Nanobody variants against Actin-binding Rho-activating protein

Target, Actin-binding Rho-activating protein (possibly a single domain of it): MDDAHSHVSREVLELCLVIRQIGKSQEDGRAAVEFGRLFEHYVTISNKVVGVLLRARRQGLVHFEGEMLWQGRDDHVLIMLL

Starting nanobody: QVQLVETGGGLVQPGGSLRLSCTASGFTLDSPGNFWVRQAPGKGLEWLSGIEGEDGTISYARSVKGRFTISRDNAKNTLYLQMNSLQPDDTAVYFCVKAIIDRSTGSYPVYWGQGTQVTVSS

This is the structural model for those sequences.
């Protein structure tokens, strides 16, 4: 089910589905959600969300500013689903 | 206890049509967060369509827009994917996927069906 070289992993796909579920449509039709809101909804049982976001950005699936995302400091950073 | 079951896959000739069904038990499909995803042989997962967002907007991947139609029958607790103009590269296992906000645990579980095989071949 998971793991193809040219396609997303299950963790990355599930993150994208959550962003589509809880995010807000922008004028161009893309979904976006603030990191703090995503972190709260993604819950404490998975502290890997930042790692999954970094992988999703590398794969061209999401965009956000900054080299890293820290809870608190970066809560208002917008995560854009591309 | 929570279960998604896909049916309606099979073998079809190019240009043909199929309708996939996904029936839920243990929860209802009447909220947003209902998706179809596929995995072609030797490939990764590809999101296809969903009833998404807090507003329930329907979206499609560019690869299937105009050919596939997502719908939901709340009385039957069933999500559908109507697939028209099927081509060989639509061959894949198709999964029904539900993303749920679980407020009792504060988590966002994503549930997957077992998948149904669609094969498009002459």
């Amino acid at each position: 089910m998971d793991d193809a070289h040219s396609h997303v992993s299950r963790e990355v796909l599930e993150l994208c589905l959550v962003i589509r579920q809880i995010g807000k449509s922008q004028e161009d039709g893309r979904a976006a959600v603030e990191f703090g809101r995503l972190f709260e909804h993604y819950v404490t049982i998975s502290n890997k969300v930042v790692g999954v976001l970094l992988r999703a950005r590398r794969q061209g699936l999401v965009h956000f500013e900054g080299e890293m995302l820290w809870q608190g400091r970066d809560d208002h950073v917008l995560i854009m689903l591309l | 206890q929570v279960q998604l079951v896909e049916t309606g896959g099979g073998l079809v000739q190019p240009g043909g049509s199929l309708r996939l069904s996904c029936t839920a038990s243990g929860f209802t499909l009447d909220s947003p967060g209902n998706f179809w995803v596929r995995q072609a042989p030797g490939k990764g997962l590809e999101w296809l369509s969903g009833i998404e967002g807090e507003d329930g907007t329907i979206s499609y991947a560019r690869s299937v827009k105009g050919r596939f139609t997502i719908s939901r029958d709340n009385a039957k607790n069933t999500l559908y994917l109507q697939m028209n103009s099927l081509q060989p590269d639509d061959t894949a296992v198709y999964f029904c996927v539900k993303a749920i906000i679980d407020r009792s645990t504060g988590s966002y579980p994503v549930y997957w069906g077992q998948g149904t095989q669609v094969t498009v071949s002459s």

All structures and binding effects described here were computed, and none was measured in an experiment. Residues are numbered sequentially along each chain, not by an antibody scheme.

The site centred on a target helix running through R10, L13, E14, L17, V18, R20, Q21 and I22, with H41 and Y42 nearby. The binder's framework residues V37, L45 and W112 gathered around target L13, while its F35, W47 and V97 covered target L17. Binder E52 formed a salt bridge with target R20, the backbone of binder G33 hydrogen-bonded to target Q21, and CDR3 reached across target V18 to H41 and Y42. Each design mutated the baseline, meaning the best nanobody so far, and was compared with it.

1. F35Y/I100L was predicted to impair binding. In the baseline, F35 in CDR1 lay against target L17 and R20, whereas I100 in CDR3 had no consistent contact with the target. The mutant could not be placed on the target reliably, so its contacts were unknown, and this design alone could not separate the two mutations. Neither was kept.

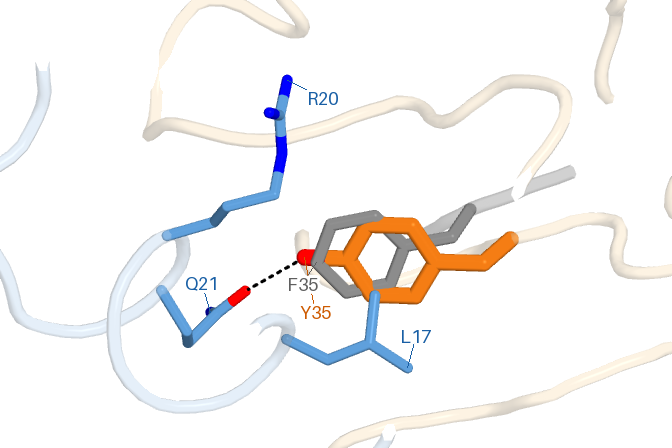
F35Y beside target L17, R20 and Q21, with the old side chain in gray, the new one in orange and target residues in blue. In every panel, a dashed line is a polar contact in that particular model; the text follows the consensus of the predictions, so the two can differ.

2. D30S/F35Y was predicted to destabilize the complex. D30 in CDR1 had made no lasting contact with the target, and the mutant again lacked a dependable binding pose. The mutation shared with design 1 cast suspicion on the tyrosine next to target L17 and R20, although an effect of removing the aspartate's charge could not be excluded. The baseline stayed as it was.

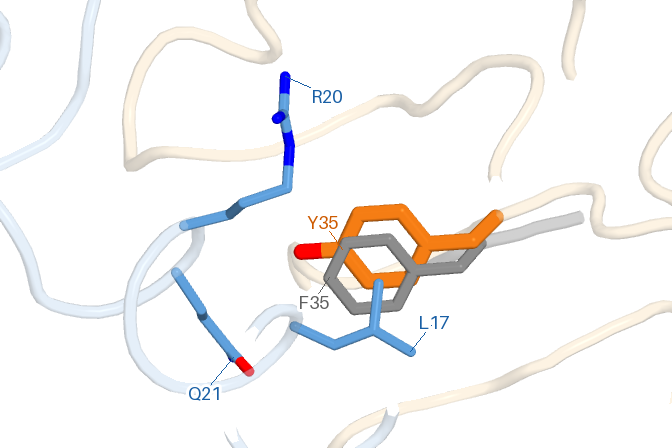
F35Y with target L17, R20 and Q21.

3. G53Y, in CDR2, was predicted to impair binding and was dropped. The glycine had only grazed target R20 and Q21, and with tyrosine there the model found no convincing arrangement of the two proteins. An aromatic ring may have been too bulky so close to the helix, or the loop may have needed glycine's backbone freedom.

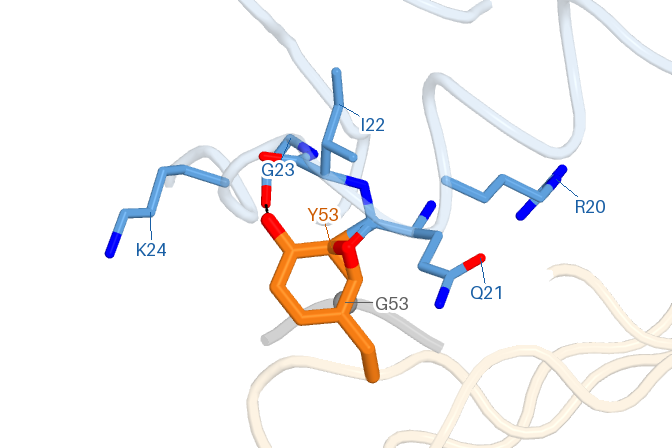
G53Y with target R20, Q21, I22, G23 and K24.

4. I100L alone left predicted binding essentially unchanged. Neither isoleucine nor leucine at this CDR3 position engaged the target consistently, which probably explained why exchanging one hydrophobic isomer for another mattered so little. The baseline retained I100.

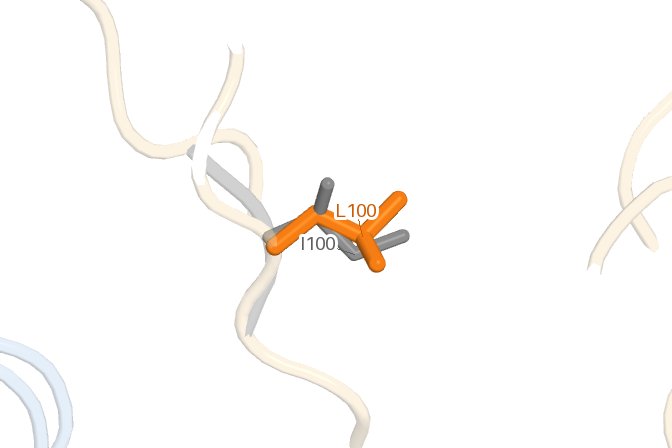
I100L, with no target residue near enough to be drawn.

5. F35Y alone was predicted to destabilize the complex. Phenylalanine's packing against target L17 and R20 gave way to an uncertain pose, so this mutation was sufficient to account for the direction of designs 1 and 2. Tyrosine adds only a hydroxyl, but burying that group near a leucine without a hydrogen-bond partner can be costly, and there may also have been no room for it. F35 stayed.

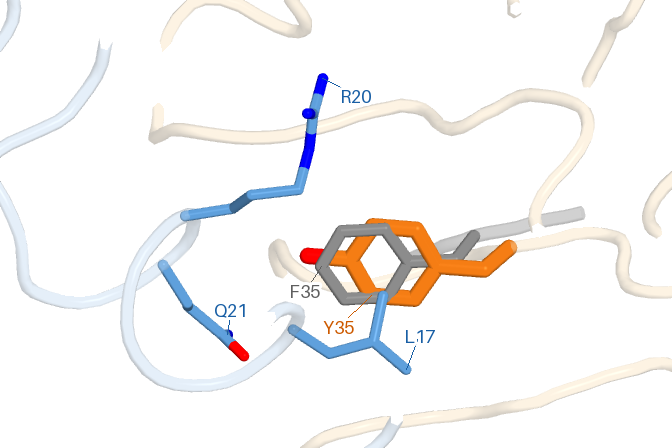
F35Y near target L17, R20 and Q21.

6. G106Y had a neutral predicted effect on binding. This CDR3 glycine had brushed target E40, H41 and V43, and the tyrosine made only glancing contact with E40 and H41. The position seemed to have room for a large ring but offered it little to pack against. The mutation was not carried forward.

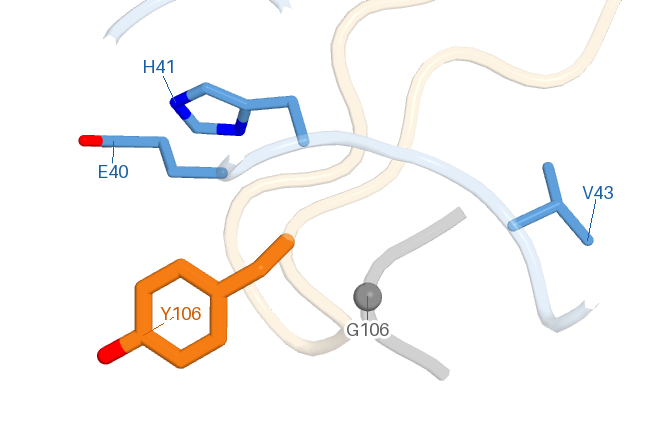
G106Y with target E40, H41 and V43.

7. G33S, in CDR1, was predicted to impair binding. The glycine had hydrogen-bonded to target Q21 through its backbone, while the serine variant gave no trustworthy pose. Serine has the same backbone groups, so the likelier problem was its side chain crowding a close approach or altering the loop's shape. G33 was retained.

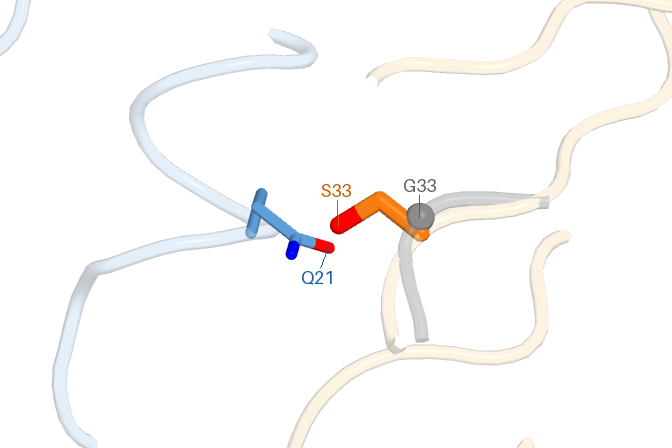
G33S laid onto the earlier design's pose, with target Q21.

8. A99L was predicted to stabilize the complex. Alanine at this CDR3 position had scarcely reached target Q21, whereas leucine packed against L17, V18 and Q21. The longer aliphatic side chain probably filled unused space over the hydrophobic face of the helix. Although binder K43 lost its contact with target H7, this design became the baseline.

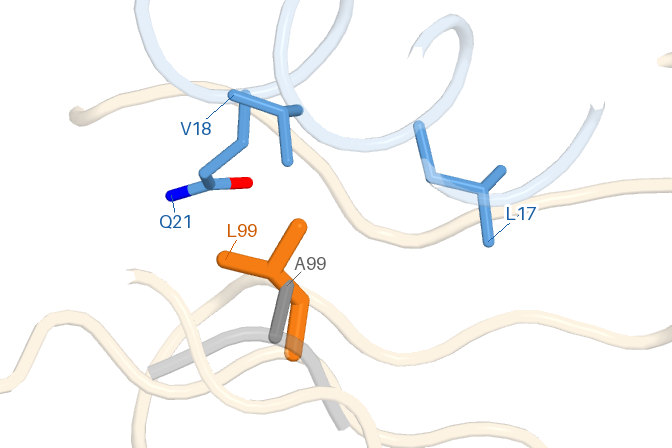
A99L with target L17, V18 and Q21.

9. P32L/S107D was predicted to impair binding severely. In the baseline, P32 in CDR1 lightly touched target Q21, and S107 in CDR3 rested against target I45. No reliable pose emerged for the mutant. A carboxylate beside isoleucine could have been unfavorable, and removing proline could have loosened CDR1, but the two effects could not be told apart. Both mutations were discarded.

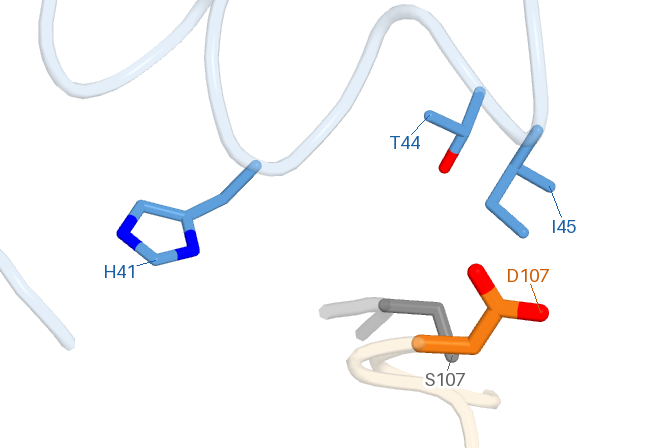
S107D laid onto the earlier design's pose, with target H41, T44 and I45.

10. L99S was predicted to destabilize the complex. Serine gave up the leucine's packing on target L17 and V18 and only skimmed Q21, and binder Y108 lost contact with target Y42. Contacts gained between binder F35 and target R20, and between binder V97 and target L17, did not compensate. With both alanine and serine ranking below leucine, position 99 appeared to need hydrophobic reach. L99 remained.

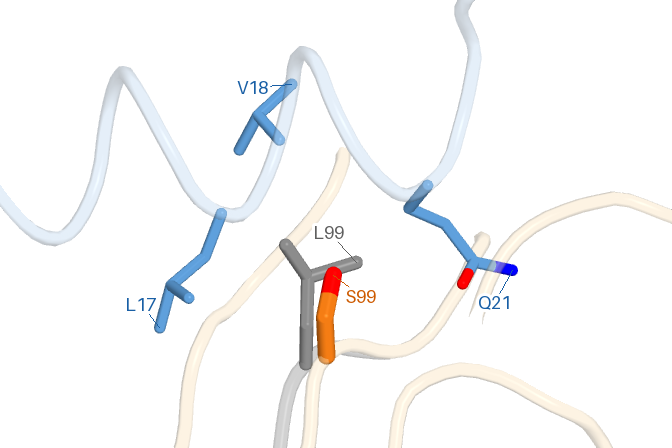
L99S with target L17, V18 and Q21.

11. E52H/Y108P was predicted to improve binding. In CDR2, histidine exchanged the salt bridge with target R20 for a hydrogen bond to that residue's backbone, and packed against both R20 and Q21. In CDR3, proline kept the tyrosine's contacts with target V18, H41 and Y42. Binder I101 also gained contacts with target Q21 and I22, as did binder S107 with target Y42. Histidine may have fitted the helix better, and proline may have stiffened the loop, but neither could be credited separately. Both joined L99 in the baseline.

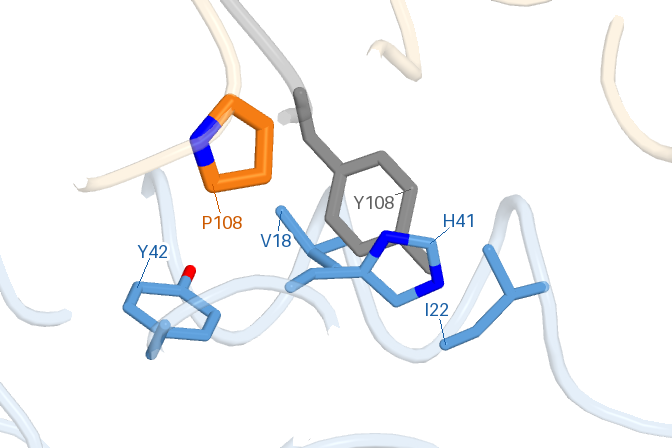
Y108P with target V18, I22, H41 and Y42.

12. I101L made no appreciable difference to predicted binding. Leucine at this CDR3 position preserved the contacts with target Q21 and I22 and added H41, while binder L99 lost its contact with target L17. The similar side chain seemed to redistribute the packing without improving it, and I101 was kept.

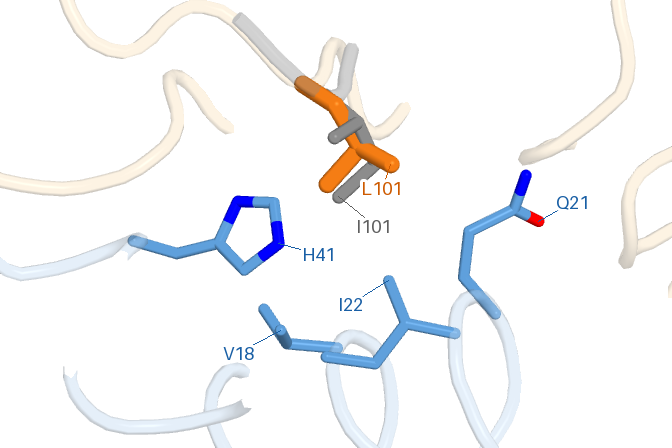
I101L with target V18, Q21, I22 and H41.

13. H52W was predicted to destabilize the complex. Tryptophan still lay against target R20 and Q21 and also reached M1 and L17, but the hydrogen bond to the R20 backbone disappeared. Binder W47 lost its packing on target L17 and R20, and binder P108 lost target Y42, although binder L45 gained target L13. The larger ring may have competed with W47 for the same surface. The baseline kept H52.

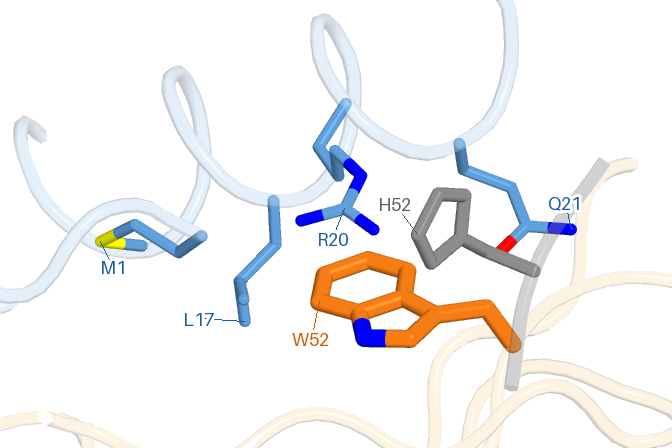
H52W with target M1, L17, R20 and Q21.

14. H52P was predicted to impair binding and was set aside. Proline maintained contact with target R20 and Q21 but could not donate histidine's hydrogen bond, and neighboring binder G53 lost its backbone hydrogen bond to target Q21. Together with H52W, this suggested that packing alone was not enough here, and that the polar contacts of CDR2 mattered.

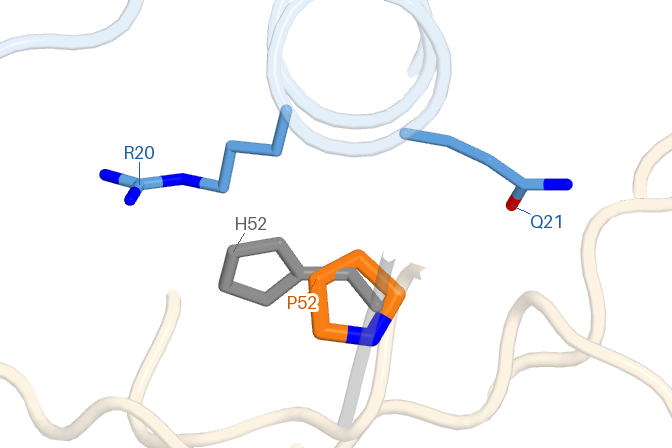
H52P with target R20 and Q21.

15. F35M/I51T was predicted to destabilize the complex. Methionine in CDR1 touched target L17 as phenylalanine had, and threonine in CDR2 grazed target Q21 where isoleucine had made no regular contact. Binder L45 gained target L13, but binder H52 lost its hydrogen bond to the target R20 backbone, and binder S107 lost target Y42. Either the flexible methionine or the smaller, polar threonine might have shifted CDR2. Neither was adopted.

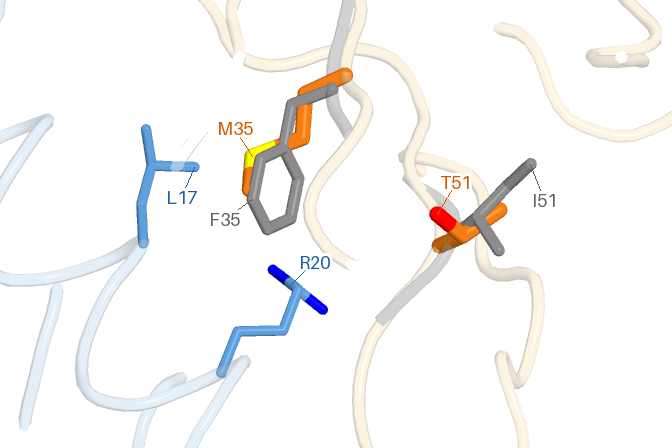
F35M/I51T with target L17 and R20.

16. P109S was predicted to improve binding greatly. Neither proline nor serine at this CDR3 position held a steady contact with the target, so direct contacts did not explain the result. Nearby, the backbone of binder G106 gained a hydrogen bond to target H41, and binder S107 gained one to target T44. Binder L45 also picked up target S9, while binder L99 lost target L17 and binder I101 lost target Q21 and I22. Removing the second of two consecutive prolines may have let CDR3 settle into a better shape. This design became the baseline.

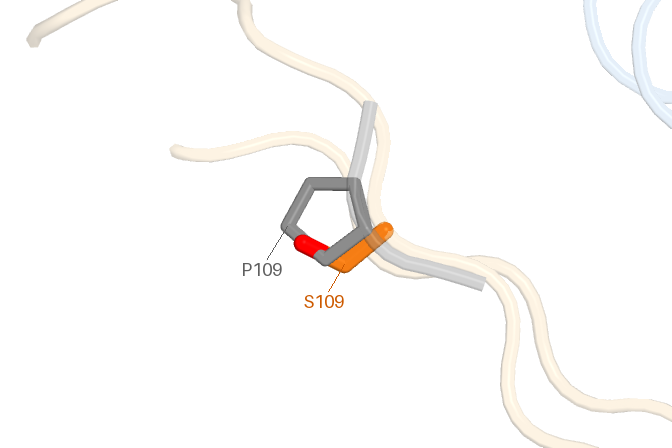
P109S, with no target residue near enough to be drawn.

17. P32Q left the predicted stability of the complex about the same. Glutamine in CDR1 formed a hydrogen bond with target Q21, which proline had only brushed. Binder F35 gained contact with target R20, and binder L45 lost target S9. The new hydrogen bond may simply have replaced bonds to water, giving little net benefit. P32 was retained.

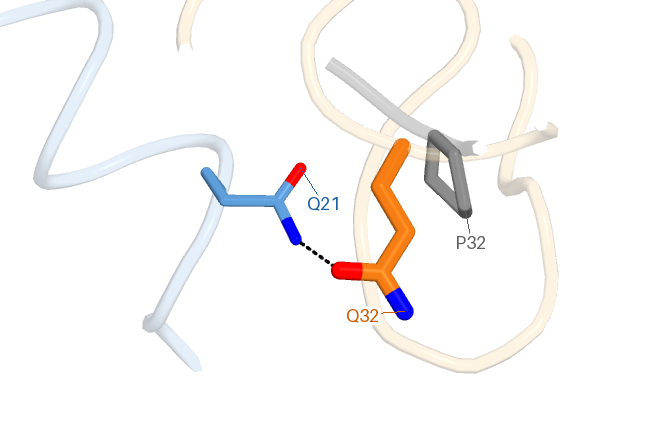
P32Q with target Q21.

The best nanobody overall was design 16, which carried E52H/A99L/Y108P/P109S. It had a confidently modelled interface and was predicted to bind far better than the starting design.

Final sequence: QVQLVETGGGLVQPGGSLRLSCTASGFTLDSPGNFWVRQAPGKGLEWLSGIHGEDGTISYARSVKGRFTISRDNAKNTLYLQMNSLQPDDTAVYFCVKLIIDRSTGSPSVYWGQGTQVTVSS

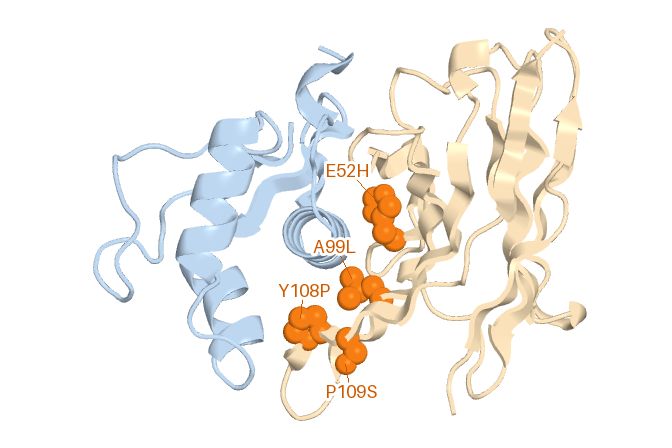
The whole final complex, with the target in pale blue, the binder in pale orange and the side chains that differ from the start as orange spheres.

The predictions favored a binder that covered the target's main helix with nonpolar side chains. Binder F35 and W47 lay on target L17, binder V37 and W112 on target L13, and binder L99 on target V18 and Q21. Phenylalanine was preferred to tyrosine at binder position 35, and leucine to small residues at 99. Binder V110 and W112 met target E14, the latter with a hydrogen bond, and binder L45 paired its backbone with that of target V8, although no mutation tested these three positions.

Around that core, the predictions favored close polar contacts and a well-fitted CDR3. Histidine at binder position 52 bonded to the target R20 backbone, with glycines preferred at binder positions 33 and 53 near target Q21. Binder P108 packed against target V18, H41, Y42 and I45, and with serine following it in place of proline, binder G106 and S107 bonded to target H41 and T44. The mutations to avoid were G33S, F35Y, H52W, H52P, G53Y and L99S, along with the pairs P32L/S107D and F35M/I51T. The single mutations tried at binder positions 32, 100, 101 and 106 were tolerated but brought no predicted gain.